The starting design is a 63-residue helical minibinder set against ribosomal RNA large subunit methyltransferase H from Maricaulis maris.

Target: MRLRVAALGRIKSGPERTLVDDYLDRGTATGRAIGLGPFAESEIDTRSLKSSSDESRALAAGLDPGARIVLLDERGKALNSRQLARQIGQWRDEGCREAVFCIGGADGHDRSQLPQPDLMLSFGPAVFPHKLVRVMLAEQLYRAVSILAGTPYHRD

Starting design: SDEKIANAFLQIIEELAKKSMNTAVAFLRRTKEEDPDLVKEFYPKFKEYFEKHDLAQLIPLIE

The predicted pose of the binder on its target:
Amino acid sequence: MRLRVAALGRIKSGPERTLVDDYLDRGTATGRAIGLGPFAESEIDTRSLKSSSDESRALAAGLDPGARIVLLDERGKALNSRQLARQIGQWRDEGCREAVFCIGGADGHDRSQLPQPDLMLSFGPAVFPHKLVRVMLAEQLYRAVSILAGTPYHRD
Amino acid sequence: SDEKIANAFLQIIEELAKKSMNTAVAFLRRTKEEDPDLVKEFYPKFKEYFEKHDLAQLIPLIE
């Protein structure tokens, strides 16, 4: 099952670019033996997008039929790493071809422009910059695949 | 390499602190919780960086 991070805006360079690339590469390598990956990133050009509705429509346009859809939202579930790993493993075992993790803009998602998500996910009450949320998501996906593979990255 | 990761985390923490110390503290606490081995392995690097960049108040969070 492929995992994809769908995000608004481009990270051109800098420490966030370094970390996202490294976590997605590690996730792809670790997941190969357990039917997970590749770990991919889609960056949506926002220069012509003027509203959360435009942004959410652009995210929706990139979603294939039958994909599992995760929306990152402050009001979502605060899953621990083992709970997230269990969910990803269940989707893989159900024969899903892709899980897409969507990061909205500064004003969040317009739910009226998106299909009903399979999961609403929160990174807790703290507000982080958009680029950093992408880093945090990439790390959590790598951590989830490490749990499923039984590798030593995650420690309780 | 893990050193490249540690350098990237330090640059992010510094950038966050320029805008909001509370955000930098929250991110550093999360980093320690999610990757404690990174913080332990690179403790001298983190401490030296914090001392050089006016972030000495963050040193207790990695001890």

All structures and effects here are computed rather than measured, with each outcome drawn from a comparison of predicted interfaces.

The binder's first helix lays Ile5, Ala8, Phe9, Ile12 and Leu16 across a largely nonpolar patch that includes target Pro15, Leu19, Pro129 and Leu132. Its second helix rests on target Phe128, Leu132 and Met136, then reaches the polar target residues Glu139, Gln140 and Arg143. Binder Asp2 and Asp37 form salt bridges with target Arg26 and Arg155, respectively. Each design makes one swap in the parent, the best binder so far.

Q: Is Ile12→Ser, in the first helix, predicted to improve binding to the target?

A: No, it makes predicted binding far worse. Ile12 nestles against target Pro15, Glu16 and Leu132, whereas the serine design cannot be placed reliably on the target. A small polar side chain is probably a poor filler for this greasy spot.

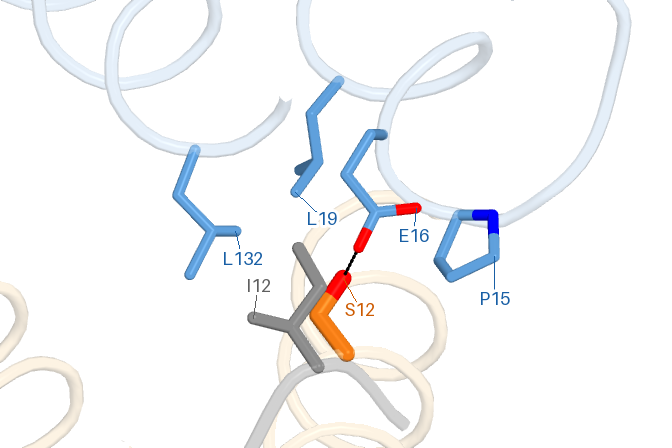
Ile12→Ser near target Pro15, Glu16, Leu19 and Leu132, with the old side chain gray, the new one orange and target residues blue. Each close-up shows one of several predicted models, with close polar atoms joined by dashes; the text follows the consensus of the predictions, so the two can differ.

Q: Does Asp2→Asn, in the first helix, sort as a stronger binder, a weaker binder or no change?

A: A weaker binder, as modelled. The salt bridge to target Arg26 becomes a hydrogen bond. The two side chains are similar in size, so the lost charge is the likely cost.

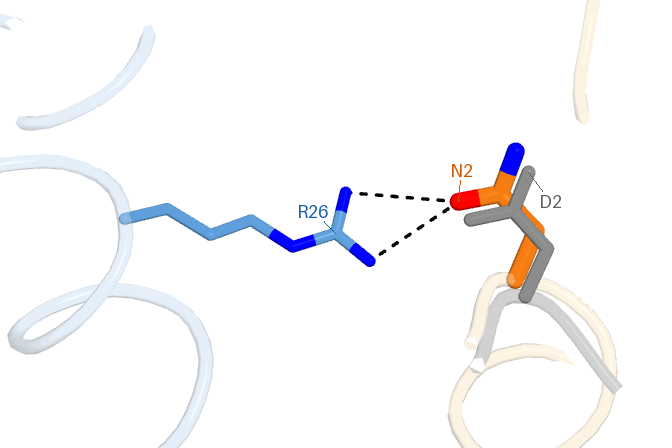
Asp2→Asn beside target Arg26.

Q: Does Glu34→Arg, in the second helix, retain less predicted affinity than the parent?

A: No, it holds more, and this design becomes the parent. Glu34 forms a salt bridge with target Arg143 and a hydrogen bond with Gln140, but sits near the negative Glu139. Arginine instead pairs with target Glu139 and hydrogen-bonds to Ser81, keeping a backbone hydrogen bond to Arg143. Relieving the repulsion between the acids plausibly outweighs bringing two arginines close together.

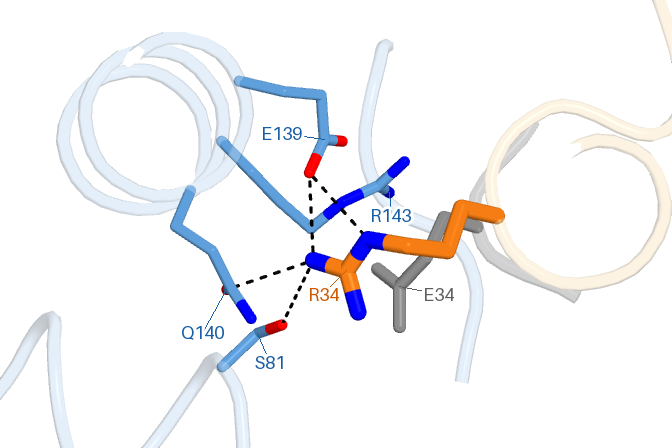
Glu34→Arg among target Ser81, Glu139, Gln140 and Arg143.

Q: Does Thr23→Ala, in the second helix, improve modelled binding?

A: No, it makes it worse. Thr23 leans on target Phe128, which alanine only grazes. Binder Arg34 gains contact with target Gln140, but that apparently cannot make up for less cover on the aromatic ring.

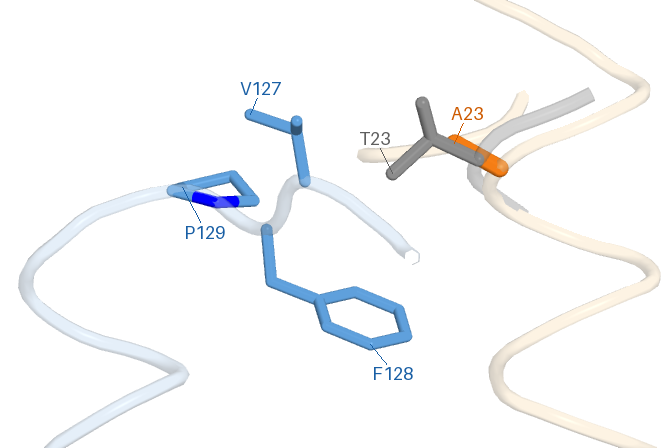
Thr23→Ala beside target Val127, Phe128 and Pro129.

Q: Which bin suits Lys4→Arg, in the first helix: stronger, weaker or unchanged binding?

A: Weaker, by prediction. Both side chains are positive and both rest on target Thr18, so the contacts do not explain the loss.

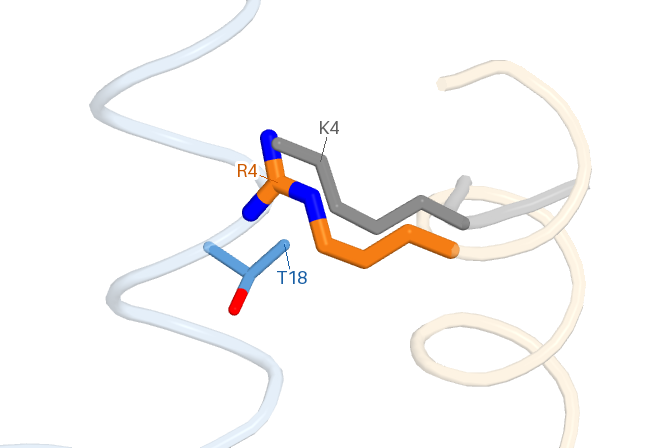
Lys4→Arg next to target Thr18.

Q: Does Arg34→Phe leave less computed affinity than the parent has?

A: Yes, far less. The ring lies against target Met136 and Glu139, but the salt bridge to Glu139 and the hydrogen bond to Ser81 disappear, and binder Thr23 loses its contact with target Phe128. A bulky, rigid ring may fit this polar site badly enough to disturb the rest of the helix.

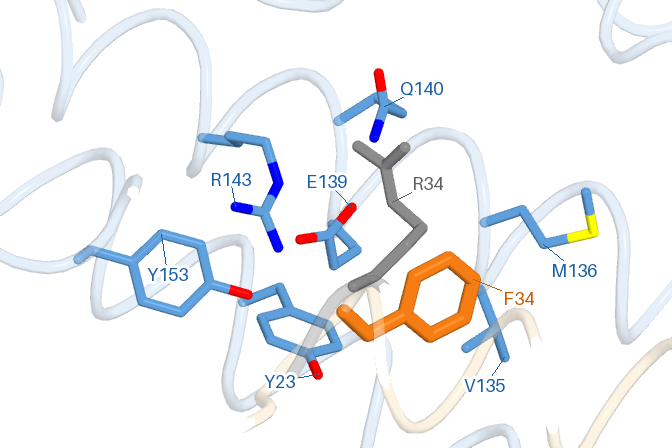
Arg34→Phe amid target Met136, Glu139, Arg143 and Tyr153.

Q: Is Phe9→Gly, in the first helix, expected to improve binding?

A: No, predicted binding is much worse. Phe9 covers target Leu19, and glycine hardly reaches it. Lost hydrophobic packing is the likely cause, perhaps compounded by glycine's tendency to loosen helices.

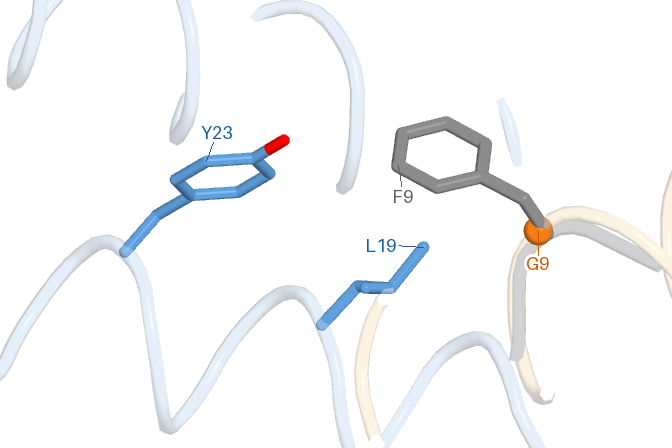
Phe9→Gly near target Leu19 and Tyr23.

Q: Does Asp35→Glu, in the loop after the second helix, give a stronger binder, a weaker binder or no change?

A: A stronger predicted binder, carried forward as the parent. Asp35 only brushes target Arg143 and Tyr153. Glutamate, one methylene longer, hydrogen-bonds to target Tyr23 and Tyr153, rests against the latter and forms a salt bridge with Arg26. The extra reach probably explains the gain. Binder Asp2 gives up its own bridge to target Arg26, while binder Ile12 and Phe27 add packing against target Leu19 and Phe128, respectively.

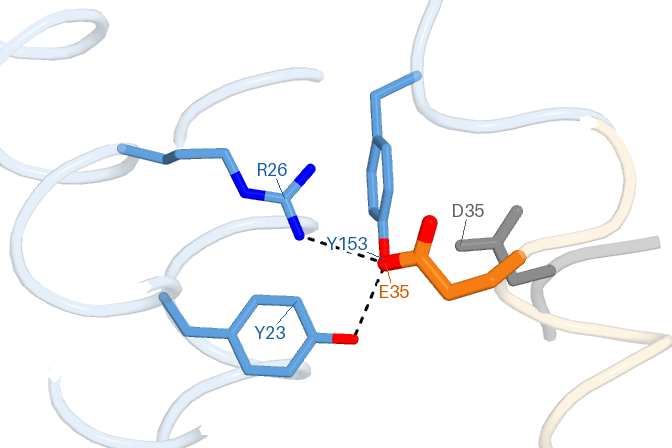
Asp35→Glu among target Tyr23, Arg26 and Tyr153.

Q: Does Leu16→Phe, in the first helix, retain less modelled affinity than the parent?

A: Yes, much less. Phenylalanine still meets target Pro129 and Leu132, but binder Ile12 loses target Leu132, and binder Thr23 and Phe27 both lose target Phe128. The larger side chain seems to prop its neighbours away from the surface.

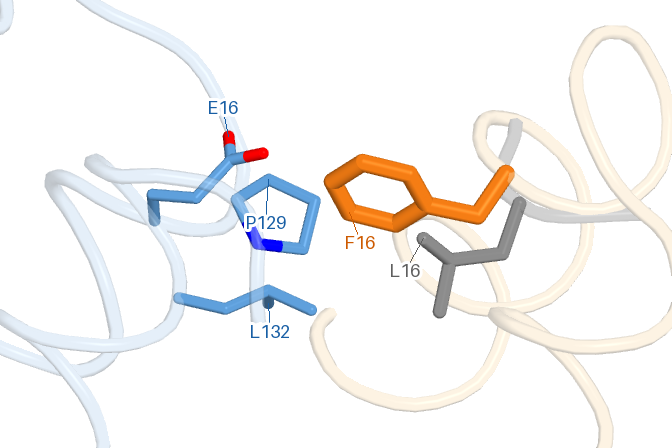
Leu16→Phe near target Glu16, Pro129 and Leu132.

Q: Does Phe27→Ile, in the second helix, improve predicted binding?

A: No, it makes it far worse. Isoleucine keeps contact with target Phe128 and Leu132, yet binder Ile12, Leu16 and Thr23 each lose their hold on one of that pair, even as binder Asp2 regains target Arg26. The flat ring may help seat both helices in a way a branched chain cannot.

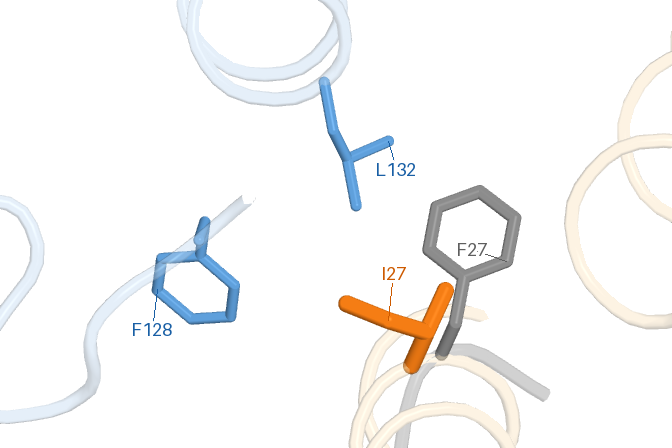
Phe27→Ile against target Phe128 and Leu132.

Q: Where does Ala26→Gly, in the second helix, belong: stronger binder, weaker binder or no change?

A: Weaker binder, as computed. Alanine's methyl group touches target Phe128, while glycine makes no lasting contact, and binder Phe27 also slips off that ring. Both the missing methyl and a more flexible helix could contribute.

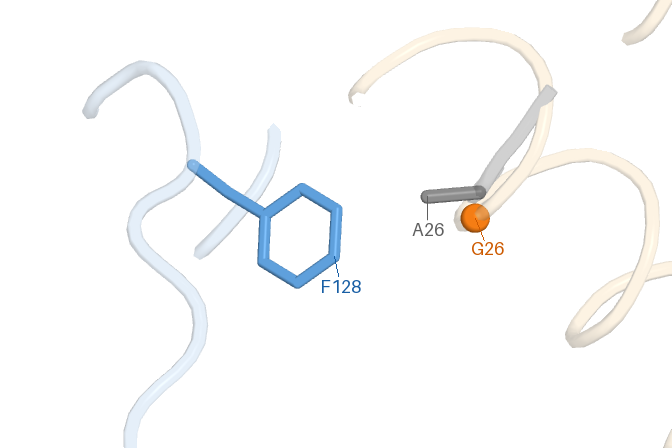
Ala26→Gly beside target Phe128.

Q: Does the Arg34→Gln design hold less predicted affinity than the parent?

A: Yes, far less. Glutamine hydrogen-bonds to target Gln140 and Arg143, but target Glu139 loses its salt bridges to both binder position 34 and binder Arg30, and now lies close to binder Glu35. Uncompensated negative charge may outweigh the new hydrogen bonds.

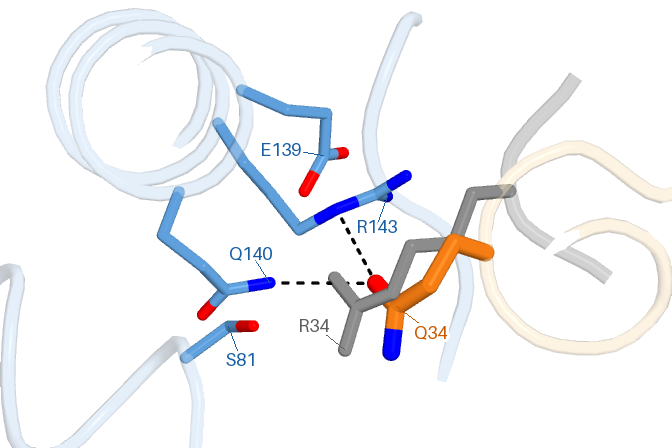
Arg34→Gln among target Ser81, Glu139, Gln140 and Arg143.

Q: Does Phe9→Tyr improve computed binding?

A: No, it is roughly neutral, and the parent keeps Phe9. The ring still covers target Leu19, and the hydroxyl adds a hydrogen bond to target Tyr23. Taken with the glycine result, this suggests that the ring's packing is what counts.

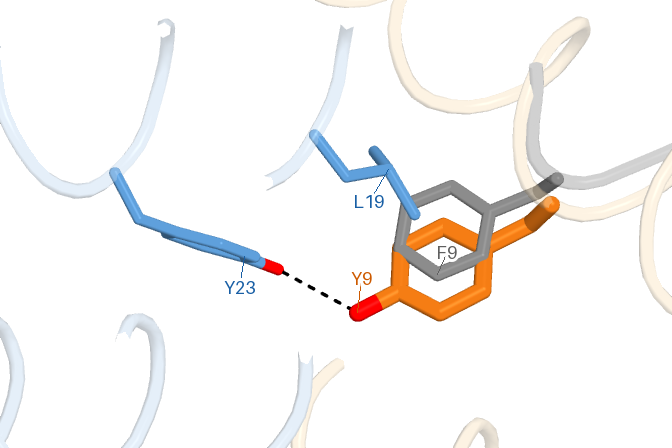
Phe9→Tyr near target Leu19 and Tyr23.

Q: Does Pro36→Val, at the start of the third helix, sort as stronger, weaker or no change?

A: No change in predicted binding, so Pro36 stays. Proline has no stable target contact and valine merely skims target Arg155, so there seems little to gain or lose.

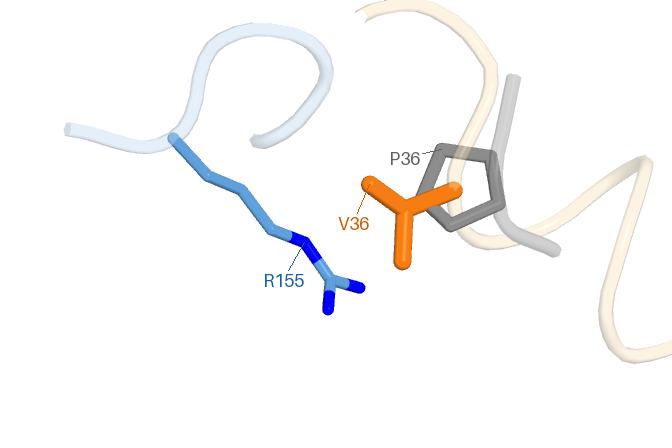
Pro36→Val near target Arg155.

Q: Does the reversal Arg34→Glu retain less expected affinity than the parent?

A: Yes, much less. A hydrogen bond to target Gln140 returns, but the salt bridge with target Glu139 gives way to like charges side by side. Binder Ile12 and Phe27 also lose target Leu19 and Phe128, respectively. Repulsion between the acids again looks costly.

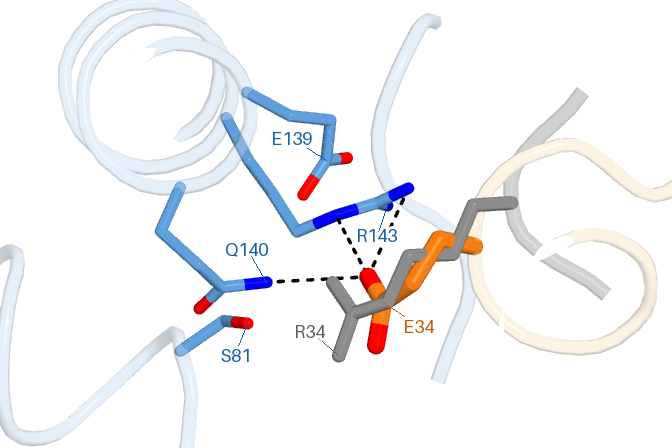
Arg34→Glu among target Ser81, Glu139, Gln140 and Arg143.

Q: Is Pro36→Tyr predicted to improve binding?

A: No, it is about neutral and is not kept. Neither residue holds a contact with the target, which suggests that this position lies outside the working interface.

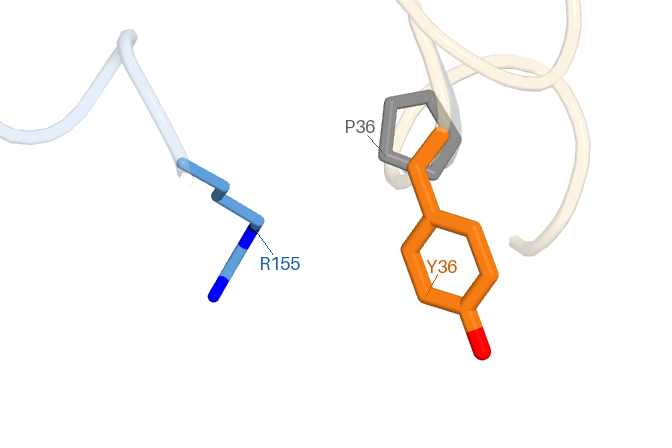
Pro36→Tyr shown with target Arg155.

Q: Is the Ile12→Tyr design a stronger binder, a weaker binder or unchanged?

A: Weaker, in the prediction. Tyrosine keeps isoleucine's contacts with target Pro15, Glu16, Leu19 and Leu132, and adds a hydrogen bond to the Leu132 backbone. Despite some gains elsewhere, binder Ile5, Leu16 and Thr23 lose target Leu19, Pro129 and Phe128, respectively. With serine also disfavored, this site appears to suit a medium-sized nonpolar side chain.

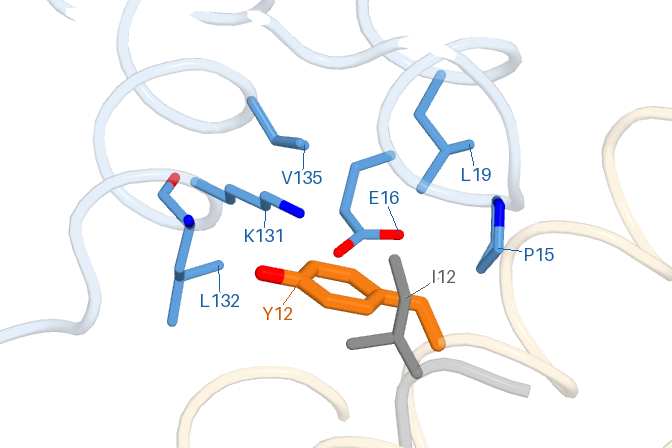
Ile12→Tyr amid target Pro15, Glu16, Leu19 and Leu132.

Q: Does Leu16→Val leave less modelled affinity than the parent has?

A: Yes, it leaves less. The shorter valine loses target Pro129 and scarcely reaches Leu132, and binder Phe27 comes off target Phe128. Leucine seems to be the fitting size between valine and phenylalanine.

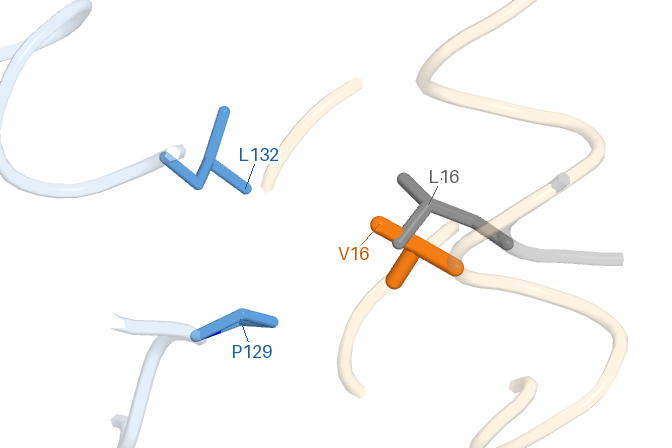
Leu16→Val beside target Pro129 and Leu132.

Q: Does Arg34→Val improve predicted binding?

A: No, it is roughly neutral, and Arg34 stays. Valine loses the salt bridge but still packs against target Glu139, with backbone hydrogen bonds to target Arg143 and Tyr153, while binder Glu35 loses its grip on that tyrosine. A positive charge here therefore seems dispensable. Compact packing without repulsion from target Arg143 may compensate, though the contacts do not fully explain why valine fares so much better than phenylalanine.

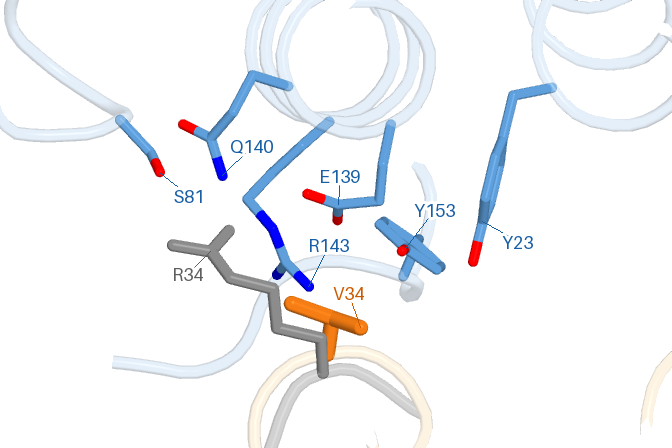
Arg34→Val amid target Glu139, Gln140, Arg143 and Tyr153.

The best design carries Glu34→Arg and Asp35→Glu. It is predicted to bind far better than the starting design, with a confidently modelled interface.

Final design: SDEKIANAFLQIIEELAKKSMNTAVAFLRRTKEREPDLVKEFYPKFKEYFEKHDLAQLIPLIE

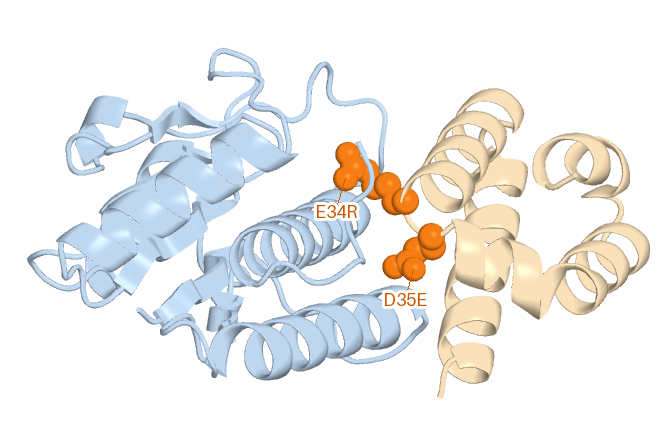
The final complex, with the target pale blue, the binder pale orange and the Glu34→Arg and Asp35→Glu side chains as orange spheres.

The predictions favor a closely fitted nonpolar face over target Pro15, Leu19, Phe128, Pro129 and Leu132. On the binder, that means an aromatic ring at 9, isoleucine at 12, leucine at 16 and phenylalanine at 27, with Thr23 and Ala26 helping to cover target Phe128. Shrinking any of these is disfavored, as is added aromatic bulk at 12 or 16, which keeps local contacts but costs neighbouring ones.

At the polar end, the predictions favor glutamate at binder position 35, long enough to reach target Tyr23, Arg26 and Tyr153. Binder position 34 does best with arginine or compact valine against target Glu139, and poorly with glutamate, glutamine or phenylalanine. At the binder's edges, Lys4 is preferred to arginine, and Asp2 to asparagine at least while it pairs with target Arg26, whereas position 36 accepts valine or tyrosine without benefit.